# Editing a minibinder against a PadR family regulator

The target was a PadR family transcriptional regulator from Bacillota, or possibly one domain of it.

Target sequence: MTVDKSLLAGSTTMLVLKLLDGQDMYGYQMIEELARRSERAFALKTGTLYPLLHSLEEKELIRSYEKDEGAARPRRYYHLECKGQHLLREKEVEWATFTTAVDRVLKGGVCLGSA

Starting binder: SRLRRFERMMRFLRRLIREGEVRKAEMHFEGFSNEWEAKGLLTPAMRRQVLAMHHALKRAAAQ

All structures and binding changes described here were predicted by computer, not measured.

## Around the target's Arg73 loop and Tyr28

The first candidate carried H54E, and its predicted change in binding was a large decrease. In the binder's third helix, His54 had hydrogen-bonded to target Arg73 and rested against Arg73 and Pro74. Glutamate formed a salt bridge with Arg73, but lost the ring's packing and put a negative charge near target Glu66. That repulsion and the lost packing probably outweighed the new ion pair.

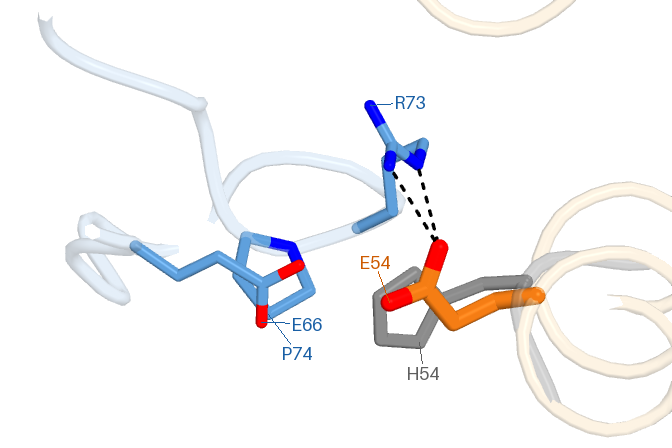
H54E beside target Glu66, Arg73 and Pro74, with the old side chain in gray, the new one in orange and the target's residues in blue. Only one of the repeated predictions is pictured each time, with dashes for its possible hydrogen bonds; the discussion ignores those that don't recur across predictions.

Candidate S33T, edited in the second helix, had a predicted affinity similar to that of the starting design. Threonine kept the serine's hydrogen bond to target Arg73, and binder Asn34 and the backbone of binder Glu30 also bonded to that arginine. One small hydroxyl side chain appeared to serve as well as the other, and the edit was not kept.

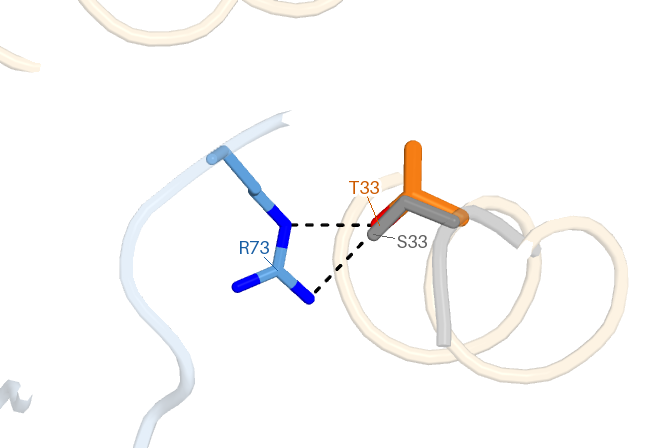
S33T beside target Arg73.

K39F, also in the second helix, was a probable wash for modelled binding. The binder's lysine had only grazed target Tyr28, and phenylalanine came no closer to engaging it. The position seemed too peripheral for a swap from charged to aromatic to matter, so lysine stayed.

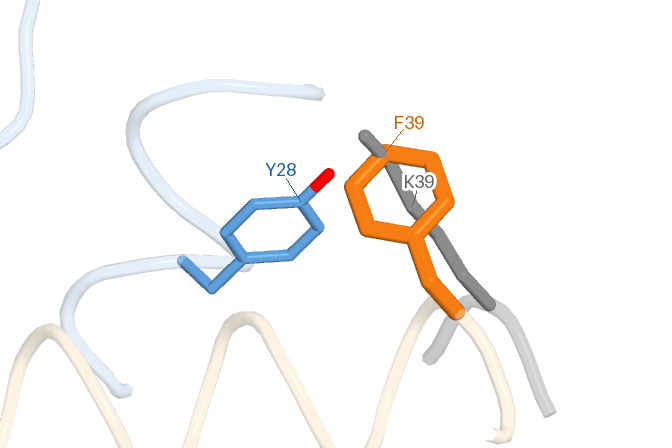
K39F near target Tyr28.

For E37T, the computed change in binding was a steep decrease. Glu37, in the binder's second helix, had lain against target Ala71 and hydrogen-bonded to the backbone of Ala72. Threonine made only glancing contact with Ala71 and Arg75, and the bond from binder Arg23 to target His54 also disappeared. The shorter side chain probably could not reach the loop backbone, which offers a polar foothold where the alanine side chains offer none.

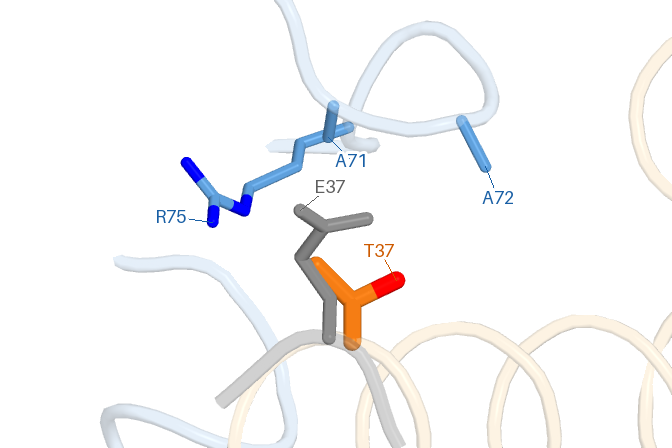
E37T with target Ala71, Ala72 and Arg75.

Candidate H54Y had a higher predicted affinity than the starting design. The binder's new tyrosine gave up the histidine's hydrogen bond to target Arg73 but still lay against Arg73 and Pro74. It also reached target Glu66, packing against it and forming a hydrogen bond. A neutral side chain able to donate a bond plausibly suited this acidic neighbor, and the candidate became the best design so far.

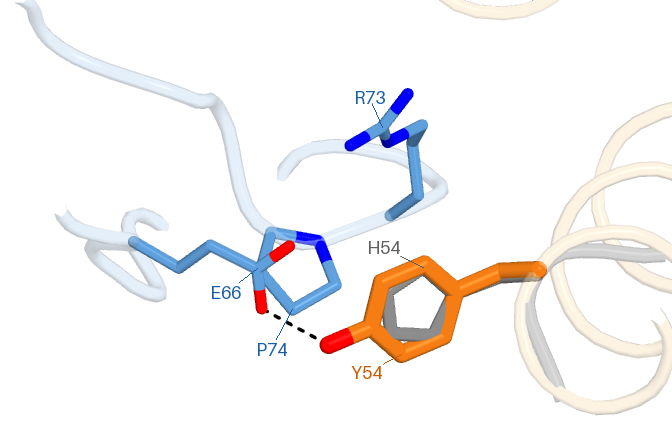
H54Y with target Glu66, Arg73 and Pro74.

## The surface around the target's Tyr50

E30Y, made with Tyr54 in place, was predicted to impair binding severely. Glu30, in the binder's second helix, had packed against target Tyr50 and Arg76 and hydrogen-bonded to Tyr78. Tyrosine kept that packing, bonded to Arg76 and added contacts with Arg73, as did several other binder residues. However, the Tyr78 bond was gone, along with the negative charge beside Arg76, and the added contacts evidently did not compensate.

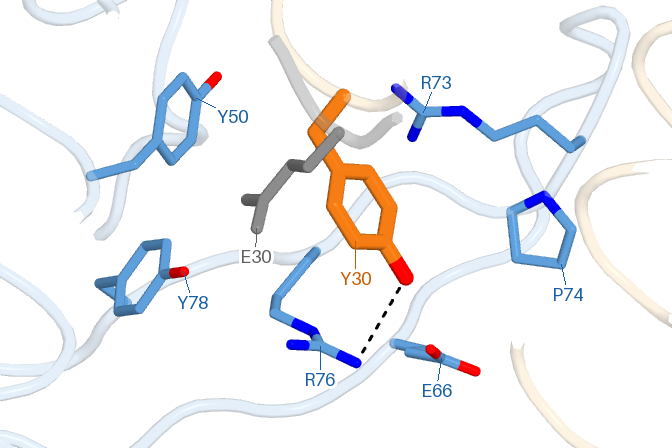
E30Y among target Tyr50, Glu66, Arg73, Pro74, Arg76 and Tyr78.

The predicted binding change for E30V was a large decrease as well. This candidate could not be placed reliably on the target, so its contacts were unknown. Valine is short and nonpolar, and its side chain could not have reproduced the glutamate's hydrogen bond to target Tyr78.

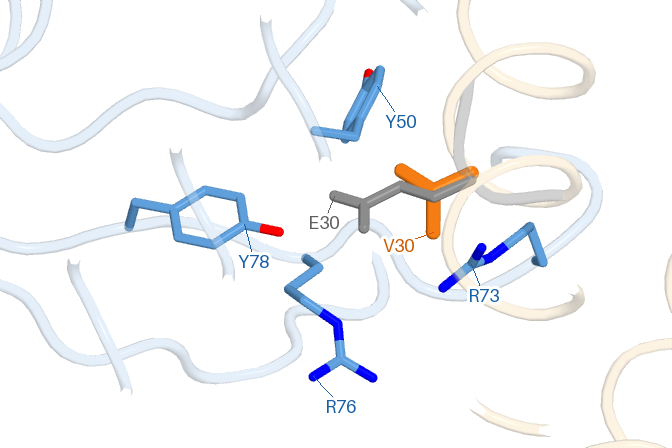
E30V laid onto the earlier design's pose, with target Tyr50, Arg73, Arg76 and Tyr78.

Candidate M27I showed higher modelled affinity than the best design so far and replaced it. At this second-helix position, isoleucine covered the same target residues as methionine: Tyr50, Pro51 and His54. Binder Glu30 gained a hydrogen bond to target His54, while binder Arg23 and Asn34 lost their packing on target His54 and Tyr26, respectively. The more compact, less flexible side chain may have fitted this patch of rings better and allowed Glu30 its extra bond.

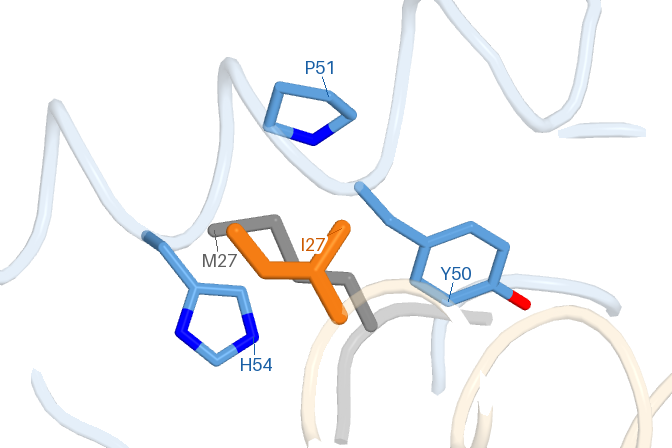
M27I against target Tyr50, Pro51 and His54.

## The target's loop at Gly70 to Ala72

R47Y, made in the design carrying Ile27 and Tyr54, came out as a major impairment to predicted binding. From the binder's third helix, Arg47 had hydrogen-bonded to the backbone of target Gly70 and lain along Ala72. Tyrosine merely brushed Ala72 and Arg73. Binder Glu37 also lost its packing on target Ala71, and binder Glu30 its bond to target His54. A long, flexible hydrogen-bond donor seemed better suited to this loop than a rigid ring.

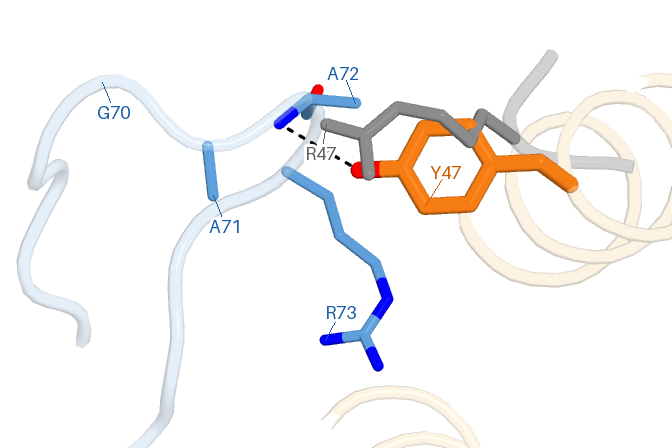
R47Y with target Gly70, Ala71, Ala72 and Arg73.

With E37F, computed binding fell sharply. No dependable arrangement of the complex emerged, so the new contacts could not be read. Phenylalanine has no polar group to replace the glutamate's bond to the backbone of target Ala72. Together with the threonine result, this suggested that binder position 37 needed both reach and a hydrogen-bond acceptor.

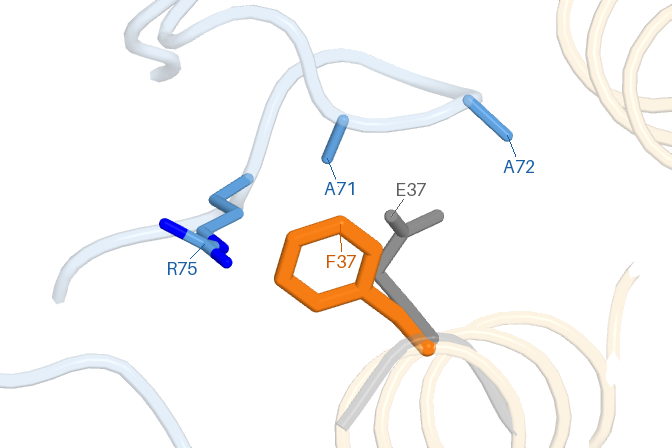
E37F laid onto the earlier design's pose, with target Ala71, Ala72 and Arg75.

## The middle of the binder's second helix

Candidate I27Y had a much lower predicted affinity than the best design so far. Tyrosine still lay against target Tyr50, Pro51 and His54, but binder Glu30 lost its bond to target His54 and its packing on Tyr78. The bulky ring may have disturbed the seating of Glu30. Methionine, isoleucine and tyrosine all touched the same target residues, so shape probably mattered more than the identity of the partners.

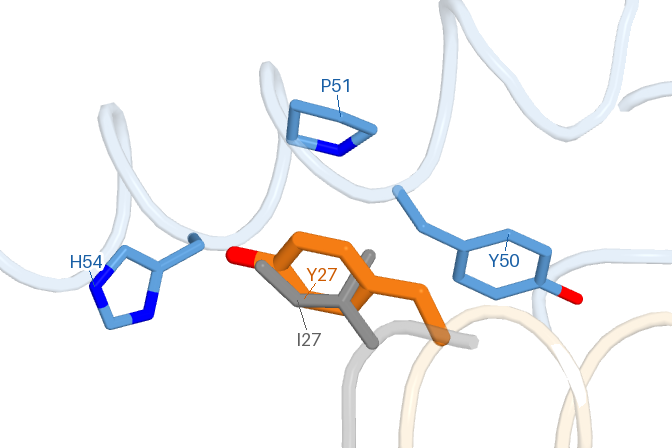
I27Y against target Tyr50, Pro51 and His54.

E30W was also expected to weaken binding greatly. Tryptophan spread across target Tyr50 and the stretch from Arg73 to Arg76, but made neither of the glutamate's hydrogen bonds, to target His54 and Tyr78. As with tyrosine at this position, broad aromatic contact appeared to be a poor exchange for a well-placed carboxylate.

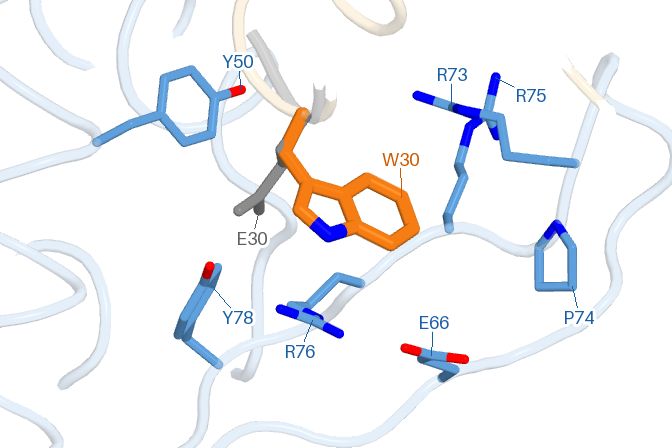
E30W among target Tyr50, Glu66, Arg73, Pro74, Arg75, Arg76 and Tyr78.

The modelled change in binding for S33R was a large decrease. In the best design so far, binder Ser33 sat against target Arg73. The arginine candidate gave no trustworthy model of the complex, leaving the cause uncertain. A long, positive side chain here would be likely to crowd and repel Arg73, whereas the small, neutral threonine had been tolerated.

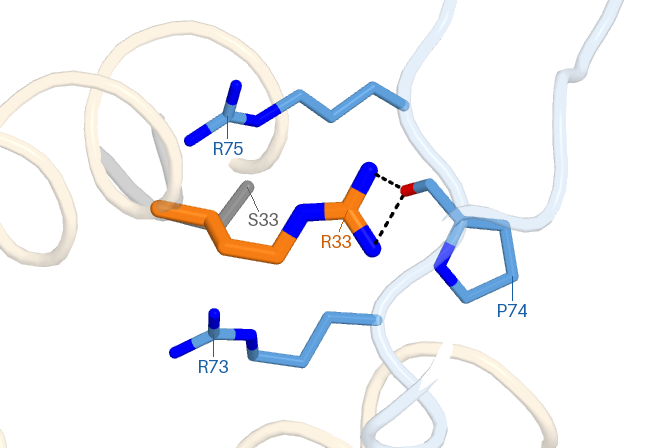
S33R laid onto the earlier design's pose, with target Arg73, Pro74 and Arg75.

Candidate F29Y bound far more weakly in the prediction than the best design so far. Binder Phe29 had packed against target Arg73, a contact that tyrosine nearly lost. Binder Arg47 also lost its bond to the backbone of target Gly70, although binder Ser33 and Asn34 gained bonds to Arg73. The added hydroxyl may have shifted the ring and the loop apart, but the contacts did not fully explain so large an effect.

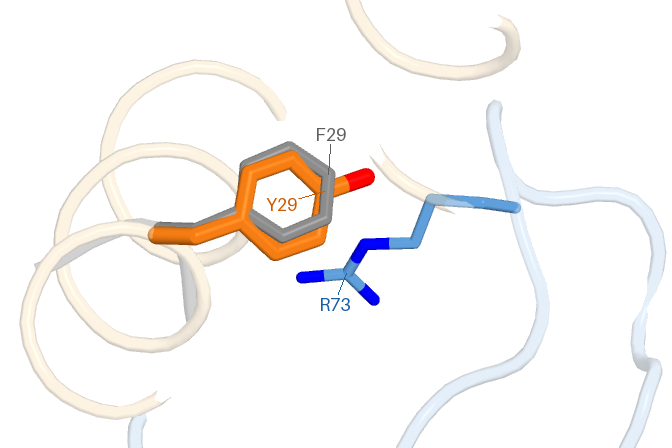
F29Y beside target Arg73.

E30D was a probable severe impairment to computed binding. Aspartate kept the negative charge, still touched target Tyr50 and formed salt bridges with Arg73 and Arg76. With a side chain one carbon shorter, however, it no longer bonded to target His54 or Tyr78. Charge alone was therefore apparently insufficient. Every replacement for binder Glu30 that could be placed on the target had lost the Tyr78 bond, which pointed to the importance of the glutamate's reach.

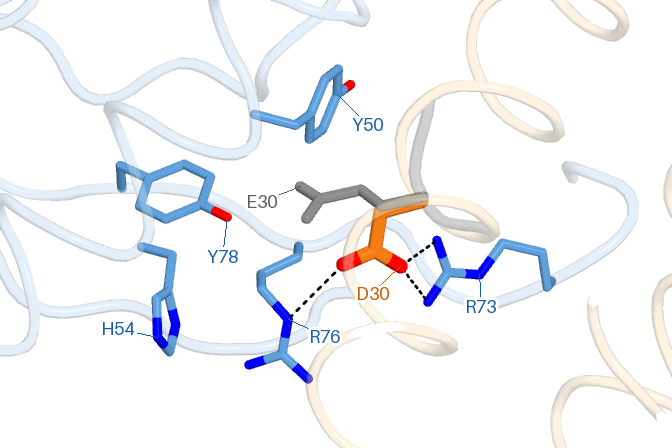
E30D among target Tyr50, His54, Arg73, Arg76 and Tyr78.

For N34D, the predicted binding change was an increase. Binder Asn34 had hydrogen-bonded to target Tyr50. Aspartate kept that bond, packed against Tyr26 and Tyr50, and formed a salt bridge with Arg73. Binder Ser33 and the backbone of binder Glu30 also bonded to Arg73, while binder Glu35 gained contact with target Thr46. The edit probably helped by adding a complementary charge without changing the side chain's size or sacrificing its existing bond. This candidate, carrying Ile27, Asp34 and Tyr54, became the best design so far.

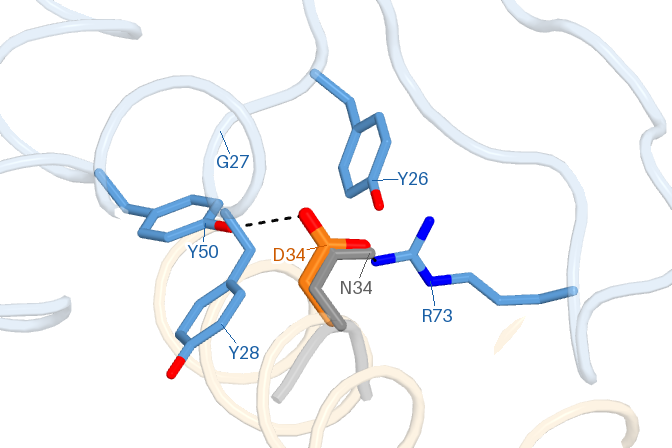
N34D with target Tyr26, Gly27, Tyr28, Tyr50 and Arg73.

## Beside the target's Glu66 and Thr46

Candidate Y54S had about the same predicted affinity as the best design so far. Serine retained contact with target Arg73 but lost all the tyrosine's interactions with Glu66 and Pro74. The contacts did not explain why this cost so little. The edits made since H54Y may have reduced the binder's reliance on this position, where a large ring was evidently not essential. Tyr54 was retained.

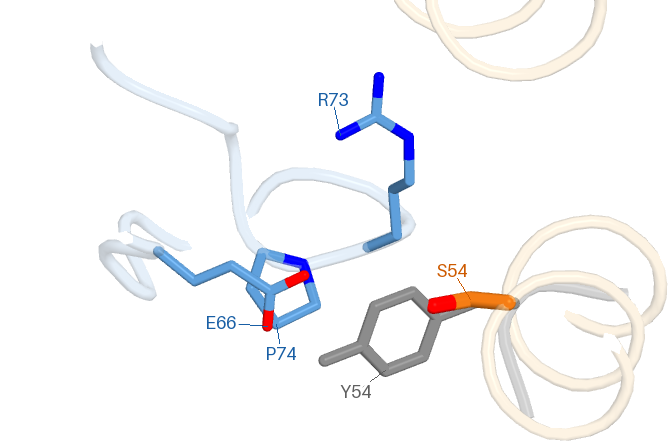
Y54S with target Glu66, Arg73 and Pro74.

G31A was likewise a probable wash in the binding prediction. Gly31, in the binder's second helix, had made only marginal contact with target Thr46 and Tyr50. Alanine's methyl group settled against Tyr50, while binder Glu35 lost its contact with Thr46. These small changes may have offset each other, and glycine was kept.

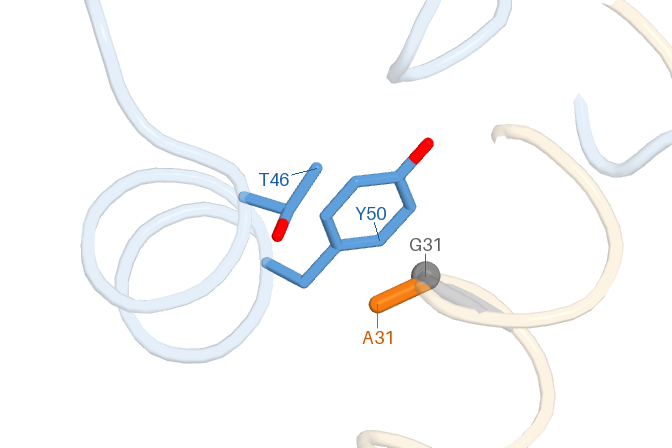
G31A near target Thr46 and Tyr50.

## The final design

The best design overall was the N34D candidate, which also carried H54Y and M27I. Its predicted binding was far better than that of the starting design, and its interface was modelled with confidence.

Final binder: SRLRRFERMMRFLRRLIREGEVRKAEIHFEGFSDEWEAKGLLTPAMRRQVLAMYHALKRAAAQ

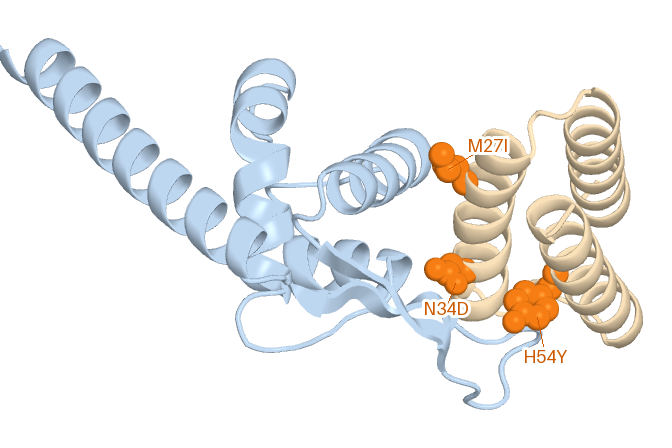
The whole final complex, with the target in pale blue, the binder in pale orange and the side chains that differ from the start as orange spheres.

## What the predictions favored on this target

The predictions favored a binder whose second helix covered the surface around target Tyr50 and, together with the third helix, held the loop from Gly70 to Pro74. Binder position 30 needed glutamate, long enough to hydrogen-bond to target Tyr78 and His54. Shorter, nonpolar and aromatic replacements all fared far worse. Position 27 did best with a compact aliphatic side chain, isoleucine, against target Tyr50, Pro51 and His54, and poorly with tyrosine.

Around target Arg73, the preferred binder residues were phenylalanine at 29, a small hydroxyl side chain at 33 and aspartate at 34. Tyrosine at 29 and arginine at 33 were strongly disfavored. The target's loop backbone called for long polar side chains, supplied by binder Glu37 and Arg47, and the shorter or aromatic substitutes tried there were costly.

Binder position 54 favored a neutral residue beside target Glu66. Tyrosine improved on histidine, serine later did about as well as tyrosine, and glutamate was the one to avoid. Positions 31 and 39 were indifferent to the edits tried. Overall, the predictions favored added charge or packing only where the key hydrogen bonds to target Tyr78 and the loop backbone survived.